# A two-helix minibinder against a Clostridium zinc ribbon domain protein

The binder covered a mixed surface on a zinc ribbon domain protein from Clostridium: an acidic helix dotted with hydrophobic side chains, the loops beyond it, and a patch of strands near the C-terminus. All structures and binding effects here were computed rather than measured, and these predictions could be mistaken.

Target sequence: MEELKSKIEELKNSLSKIENEEYKECFNSVTSILEIMNEKIEELAVNQETLEENIKFMDDDLSNIQDELFEELSIDELNDIEDEYTEITCVHCHKPVFMEQSTLTNNDEIPCPYCNKNLKDN

Starting binder, 63 residues: SSEEEREREFIRRELRRFAETHEPILRLDLLNARRDGGEEAIERVRRGFRRAAFRHVQRLLAQ

A model of the two together, with the target as the first chain:
């Protein structure tokens, strides 16, 4: 935040007035650590905003997909190689679950929508 | 006919159940698609989900 940057600059100005070199070097090191921490905080804040935006877009996409499922019932046409949906049988409740292959590959835990146990249990 | 109405009602009910049941997984699919592939990947998820839902219901009708 800008207040933290302002406080760090005030600290730097005060440190330039310290006459003891050992104290000055110590406080300069602390100030450098504070600057690094502030940079990481700003990075995390930007990442959080990006994540929140992606969640909002995902919610919109979800709503559109669910609405489209019922608007027109036509013959299902397979877009063969352009979808990567796969069927997994839950080892616990034996019901079929459908998802993107990449979701199955990239996630270690996927709760079964029927029994809530992990589909990827050994 | 009333048999056709019952079948259409069954199809709609099971499609709704499929969508509600798979919502958490669909959320993961969409999150990964937007992160990794953008709009093209999202469209693939849309098509795949619809195909899976109808195939699942068709299997239930065949039982």

Each candidate was made by mutating the best binder so far, called the incumbent, and was compared with it.

## Around the target's I65, L69 and Y85

The first candidate carried V45L in binder helix 2, where valine had rested against target E100. Predicted binding stayed about level, and the starting design remained the incumbent. Leucine also reached target I65 and Y85, but binder D29 stopped packing on Y85 and binder R44 left target D83, so gains and losses may have cancelled.

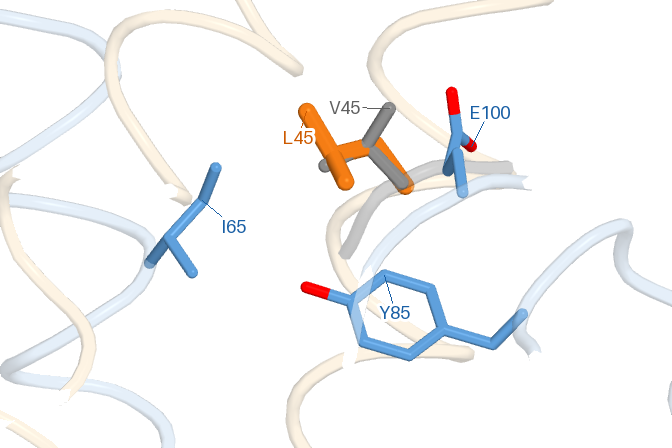
V45L with target I65, Y85 and E100, showing the old side chain in gray, the new one in orange and target residues in blue. Throughout, dashed lines are the polar contacts of just the one model drawn; the text follows the consensus of the predictions, so the two can differ.

L15A/R55K changed a leucine in helix 1 that lay on target L69 and F70, and an arginine in helix 2 with no consistent partner. The variant was predicted to be neither appreciably stronger nor weaker, and was set aside. Alanine only grazed L69, while lysine found target F98. Either the leucine contributed little or the lysine made up for it.

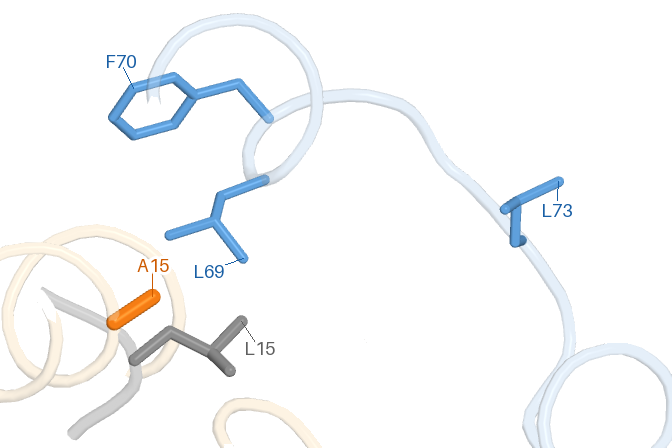
L15A with target L69, F70 and L73.

R46Y replaced a helix 2 arginine that packed against target I65. Against the incumbent, it lost on predicted affinity. The variant could not be placed reliably on the target. Since I65 lay among acidic residues, a flexible, positive side chain plausibly suited the spot better than a rigid ring.

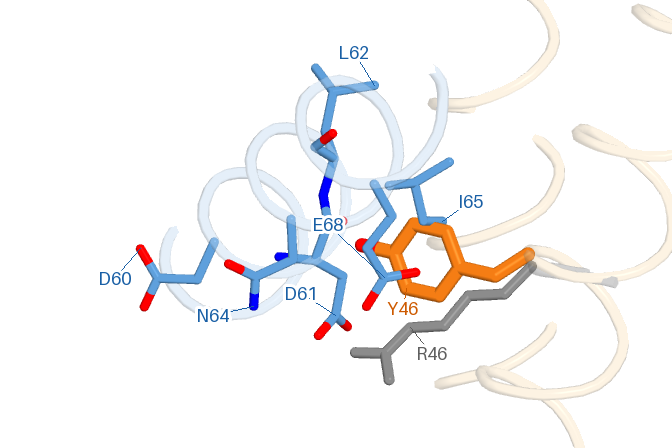
R46Y, with the variant laid onto the earlier design's pose, beside target D60, D61, L62, N64, I65 and E68.

E23Q/A52R altered a helix 1 glutamate touching target L62 and a helix 2 alanine tucked against target Y85 and F98. Predicted binding dropped sharply, and no dependable binding arrangement emerged. Arginine may have been too large for the space beside those rings, but the two mutations could not be judged separately.

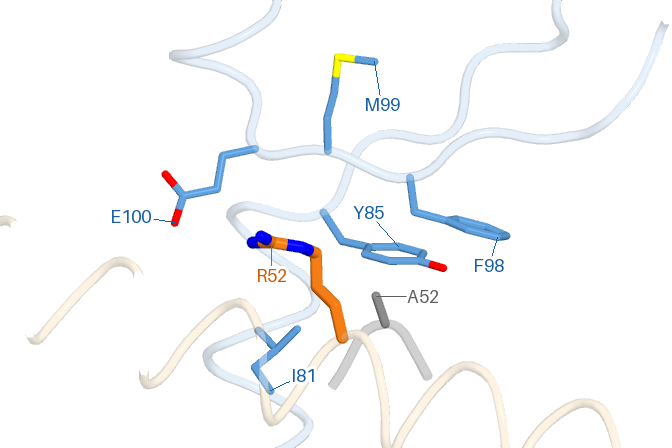
A52R with target I81, Y85, F98, M99 and E100.

## The target's C-terminal region and L73 loop

N32T changed a helix 1 asparagine that hydrogen-bonded to target T103. The variant was the stronger binder in the prediction and became the incumbent. Threonine packed on T103 and hydrogen-bonded to target N107, its methyl and hydroxyl groups apparently suiting this partly polar spot. Nearby, binder I25 gained target V97, binder L28 gained target I110, and binder R35 bonded to the backbone of target N106, suggesting a closer fit across the region.

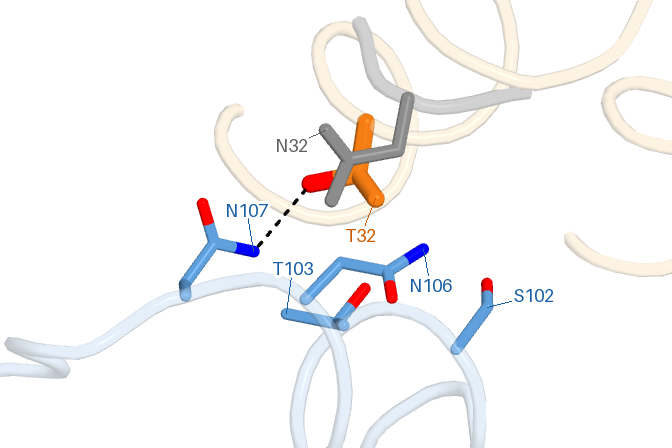
N32T with target S102, T103, N106 and N107.

T21I replaced a helix 1 threonine lying on target P113 and Y114. It won on predicted affinity and was carried forward alongside N32T. Isoleucine touched the same residues, so the benefit probably came from the nature of the contact: a larger, wholly nonpolar side chain against the proline and tyrosine rings.

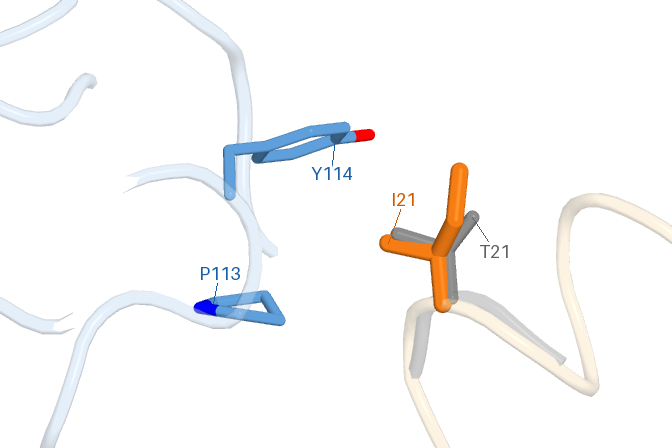
T21I with target P113 and Y114.

F54L changed a helix 2 phenylalanine that, in the incumbent, sat among target L69, L73 and L78. Modelled binding dropped. Leucine left that cluster and touched target E77 instead. Binder F49 also lost target L69, and binder R50 traded its bond to the backbone of target E71 for a salt bridge with E77. The broad ring seemed necessary to hold these leucines together against the binder.

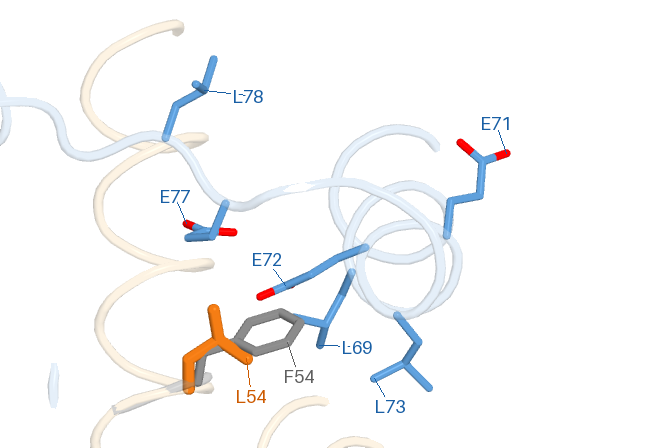
F54L with target L69, E71, E72, L73, E77 and L78.

I21D put aspartate in place of the isoleucine on target P113 and Y114. This variant was predicted to be much the weaker binder. Aspartate kept Y114 but lost P113, and farther away binder F54 lost target L73. The order of isoleucine, then threonine, then aspartate was consistent with a site that rewards hydrophobicity and makes a charge costly to bury.

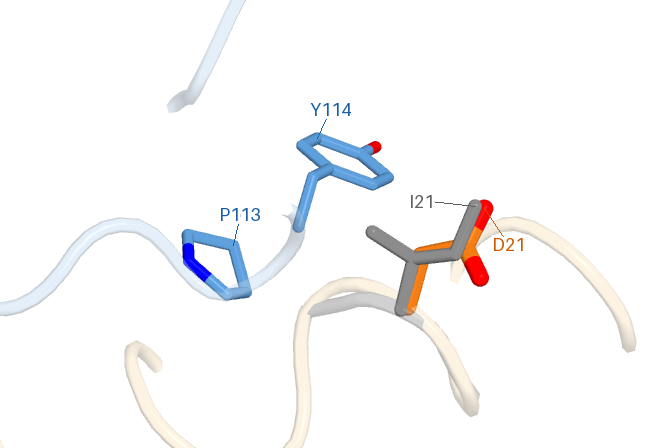
I21D with target P113 and Y114.

I25P replaced the helix 1 isoleucine packed against target V97, M99 and P113. It lost heavily on predicted affinity, and its position on the target was uncertain. Proline lacks the backbone NH needed for helical hydrogen bonding, so it probably distorted the helix as well as removing hydrophobic bulk.

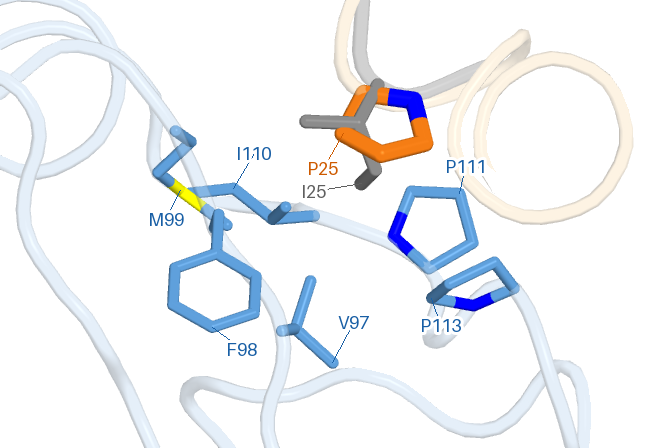
I25P with target V97, F98, M99, I110, P111 and P113.

## Polar contacts along both binder helices

R47E reversed the charge of a helix 2 arginine that packed on target I81 and hydrogen-bonded to the backbone of target E82. Predicted binding fell steeply. Glutamate made no lasting contact, and binder F49 and R50 lost their holds on target L69 and the E71 backbone, respectively. Glutamate could not donate arginine's hydrogen bond and was probably repelled by this acidic loop.

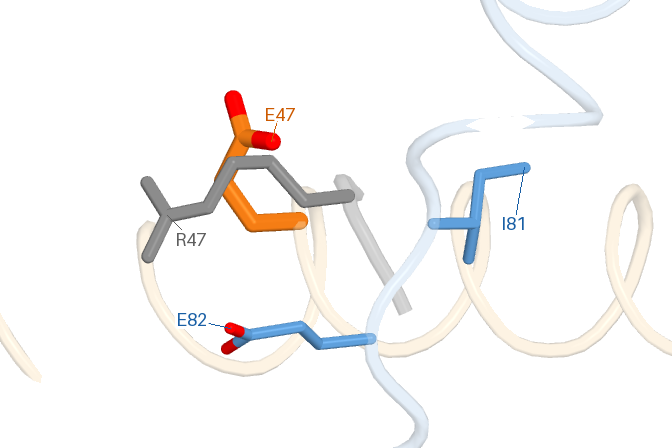
R47E with target I81 and E82.

E23P/R34Q changed the helix 1 glutamate beside target L62, along with an arginine in the same helix that packed on target F57 and formed a salt bridge with target D61. The variant was modelled as a far weaker binder, with no trustworthy placement. A proline within the helix and the loss of the salt bridge were both plausible causes.

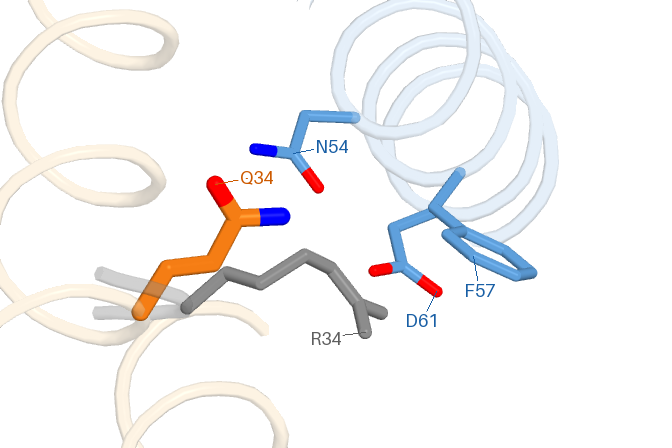
R34Q, with the variant laid onto the earlier design's pose, beside target N54, F57 and D61.

T32D/R50G replaced the threonine at target T103 and N107, and a helix 2 arginine that lay on target L73 and bonded to the backbone of target E71. It lost badly on computed affinity and did not settle into a credible complex. Aspartate added negative charge against an acidic target, while glycine removed a side chain and may have loosened the helix. Their separate costs were unknown.

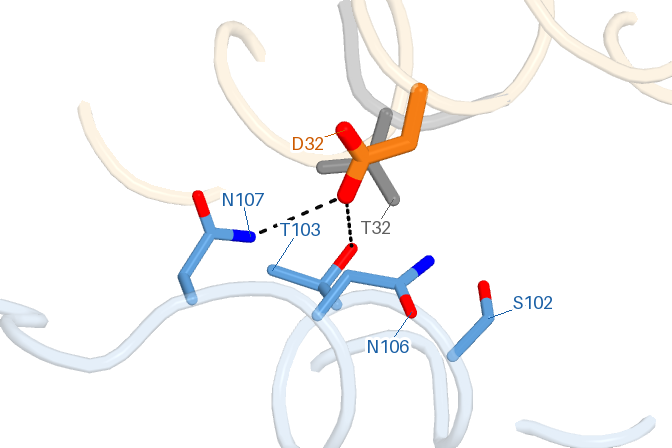
T32D with target S102, T103, N106 and N107.

F18M/R50K changed a helix 1 phenylalanine on target F98 and the same arginine at target E71 and L73. Predicted binding held roughly level, so the incumbent stayed. Methionine still packed on F98. Lysine kept the arginine's partners, adding target L69 and a bond to the backbone of target E68, although binder L28 and T32 lost some packing elsewhere. Both replacements preserved the general chemistry of their sites, which may explain the tolerance.

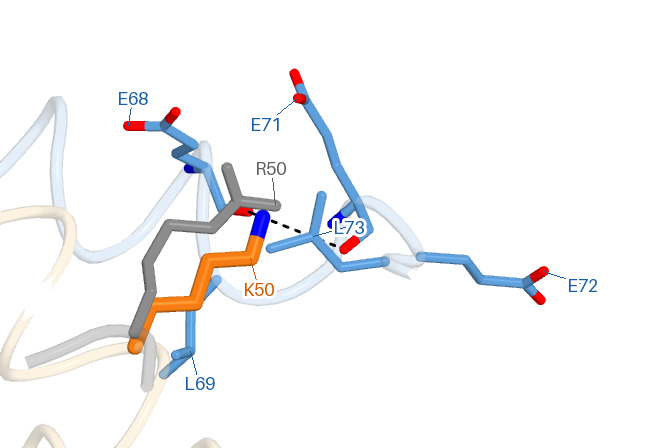
R50K with target E68, L69, E71, E72 and L73.

## The target's F57 to Q66 helix and I81 loop

F18L/L30A altered the phenylalanine on target F98 and a helix 1 leucine seated among target M58, D61, L62 and I65. The variant was expected to bind far more weakly. The new leucine still met F98, whereas alanine merely brushed D61, and binder D29 came close to the like charge of target E100. Lost packing at position 30 was the likelier cause, though neither mutation was tested alone.

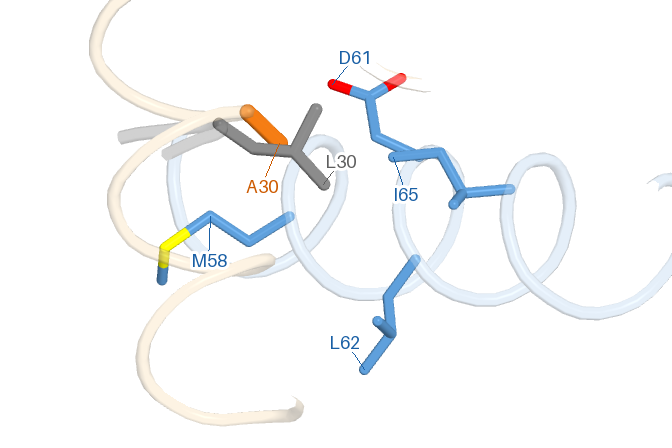
L30A with target M58, D61, L62 and I65.

L26V shortened a helix 1 leucine that touched target L62 and I65. It roughly tied on predicted affinity and was not kept. Valine retained L62 but no longer reached I65, perhaps a cheap loss because other binder residues also covered that isoleucine.

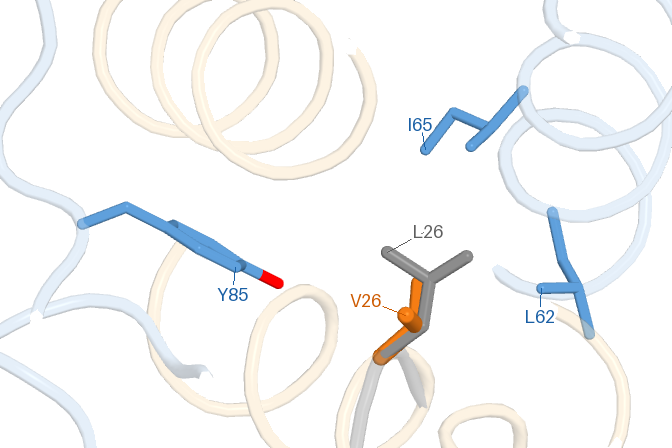
L26V with target L62, I65 and Y85.

R34Y/R51K changed the arginine at target F57 and D61, and a helix 2 arginine that packed on target L78 and I81, bonded to the I81 backbone and formed a salt bridge with target D83. Predicted binding rose, and both mutations entered the incumbent. Tyrosine packed on F57 and target M58 and hydrogen-bonded to D61, while lysine kept all of its predecessor's contacts. Binder L15 lost target L69 and F70. A ring with a polar tip plausibly suited the mixed site at position 34, but the gain could only be credited to the pair.

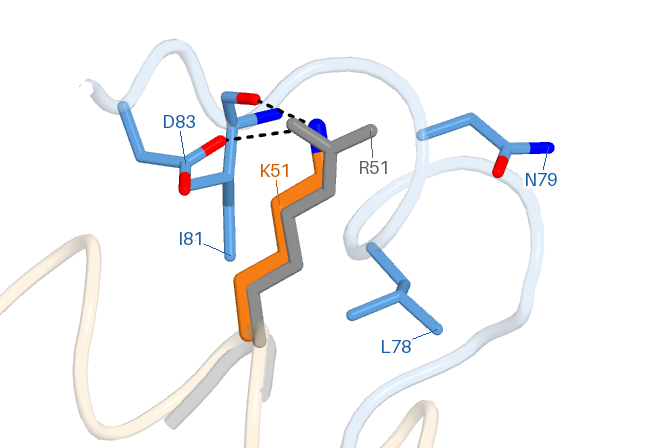
R51K with target L78, N79, I81 and D83.

L31Q replaced a helix 1 leucine resting on target M58. The variant was predicted to bind about as well as the incumbent, which was retained. Glutamine still packed on M58, suggesting that its methylene groups sufficed for this contact.

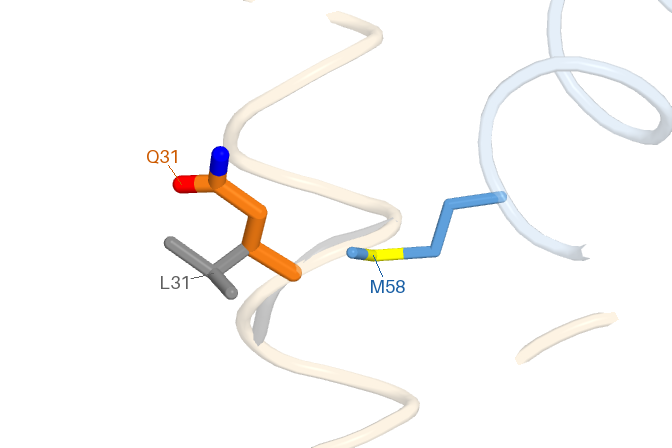
L31Q with target M58.

E23K reversed the charge of the helix 1 glutamate, which by then only skimmed target L62 and Q66. It lost by a wide margin on predicted affinity. Lysine packed on L62, a few contacts appeared elsewhere, and binder R35 lost its bond to the backbone of target N106. These shifts did not explain so large a drop. The glutamate may have mattered within the arginine-rich binder itself, an idea consistent with the poor results of both earlier candidates that replaced it.

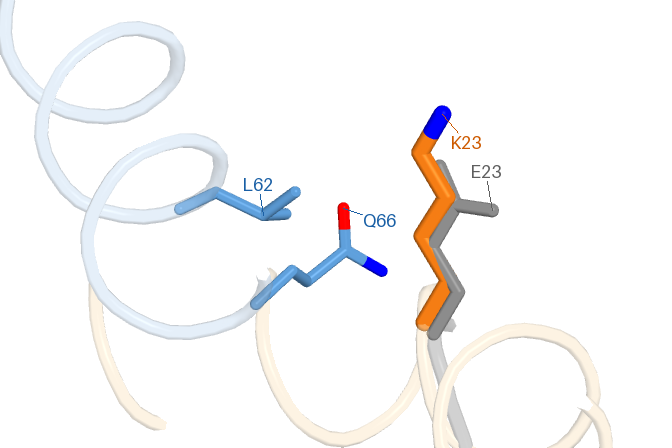
E23K with target L62 and Q66.

## The whole interface

The best design carried T21I/N32T/R34Y/R51K. It was predicted to bind far better than the starting design, and its interface was modelled with confidence.

Final binder: SSEEEREREFIRRELRRFAEIHEPILRLDLLTAYRDGGEEAIERVRRGFRKAAFRHVQRLLAQ

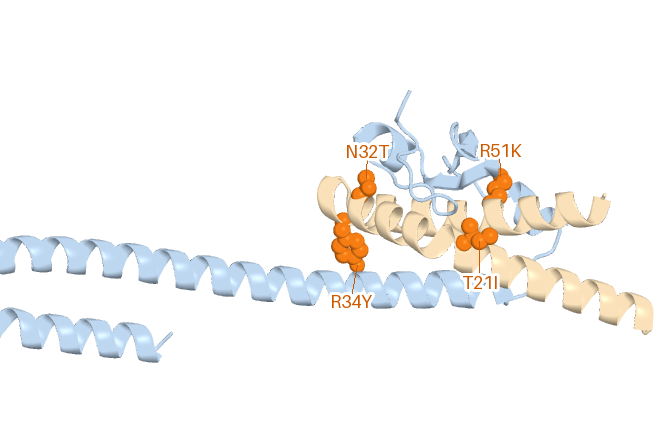
The final complex, with the target in pale blue, the binder in pale orange and side chains that differ from the start as orange spheres.

## What the target wants from a binder

Along helix 1, the predictions favored hydrophobic side chains over the target's nonpolar patches: isoleucine at binder position 21 on P113 and Y114, isoleucine at 25 on V97 and M99, and probably leucine at 30 on L62 and I65. Mixed sites appeared to suit side chains that both pack and hydrogen-bond, namely threonine at 32 for target T103 and N107 and, on paired evidence, tyrosine at 34 for target F57, M58 and D61. Binder H22 and D29 hydrogen-bonded to the target's strands but were never varied.

Along helix 2, the predictions favored phenylalanine at 54 for the target's leucine cluster, and probably a small residue at 52 against target Y85 and F98. Long, positive side chains at 46, 47, 50 and 51 suited the acidic stretch from target E68 to D83, with lysine accommodated at the last two. Binder positions 15, 26, 31, 45 and 55 looked forgiving of the changes tried, as did methionine at 18.

The predictions argued against acidic residues at binder positions 21 and 47, proline within helix 1, and cutting back the side chains at 54 and probably 30. They also favored keeping binder E23, despite how little of the target it touched.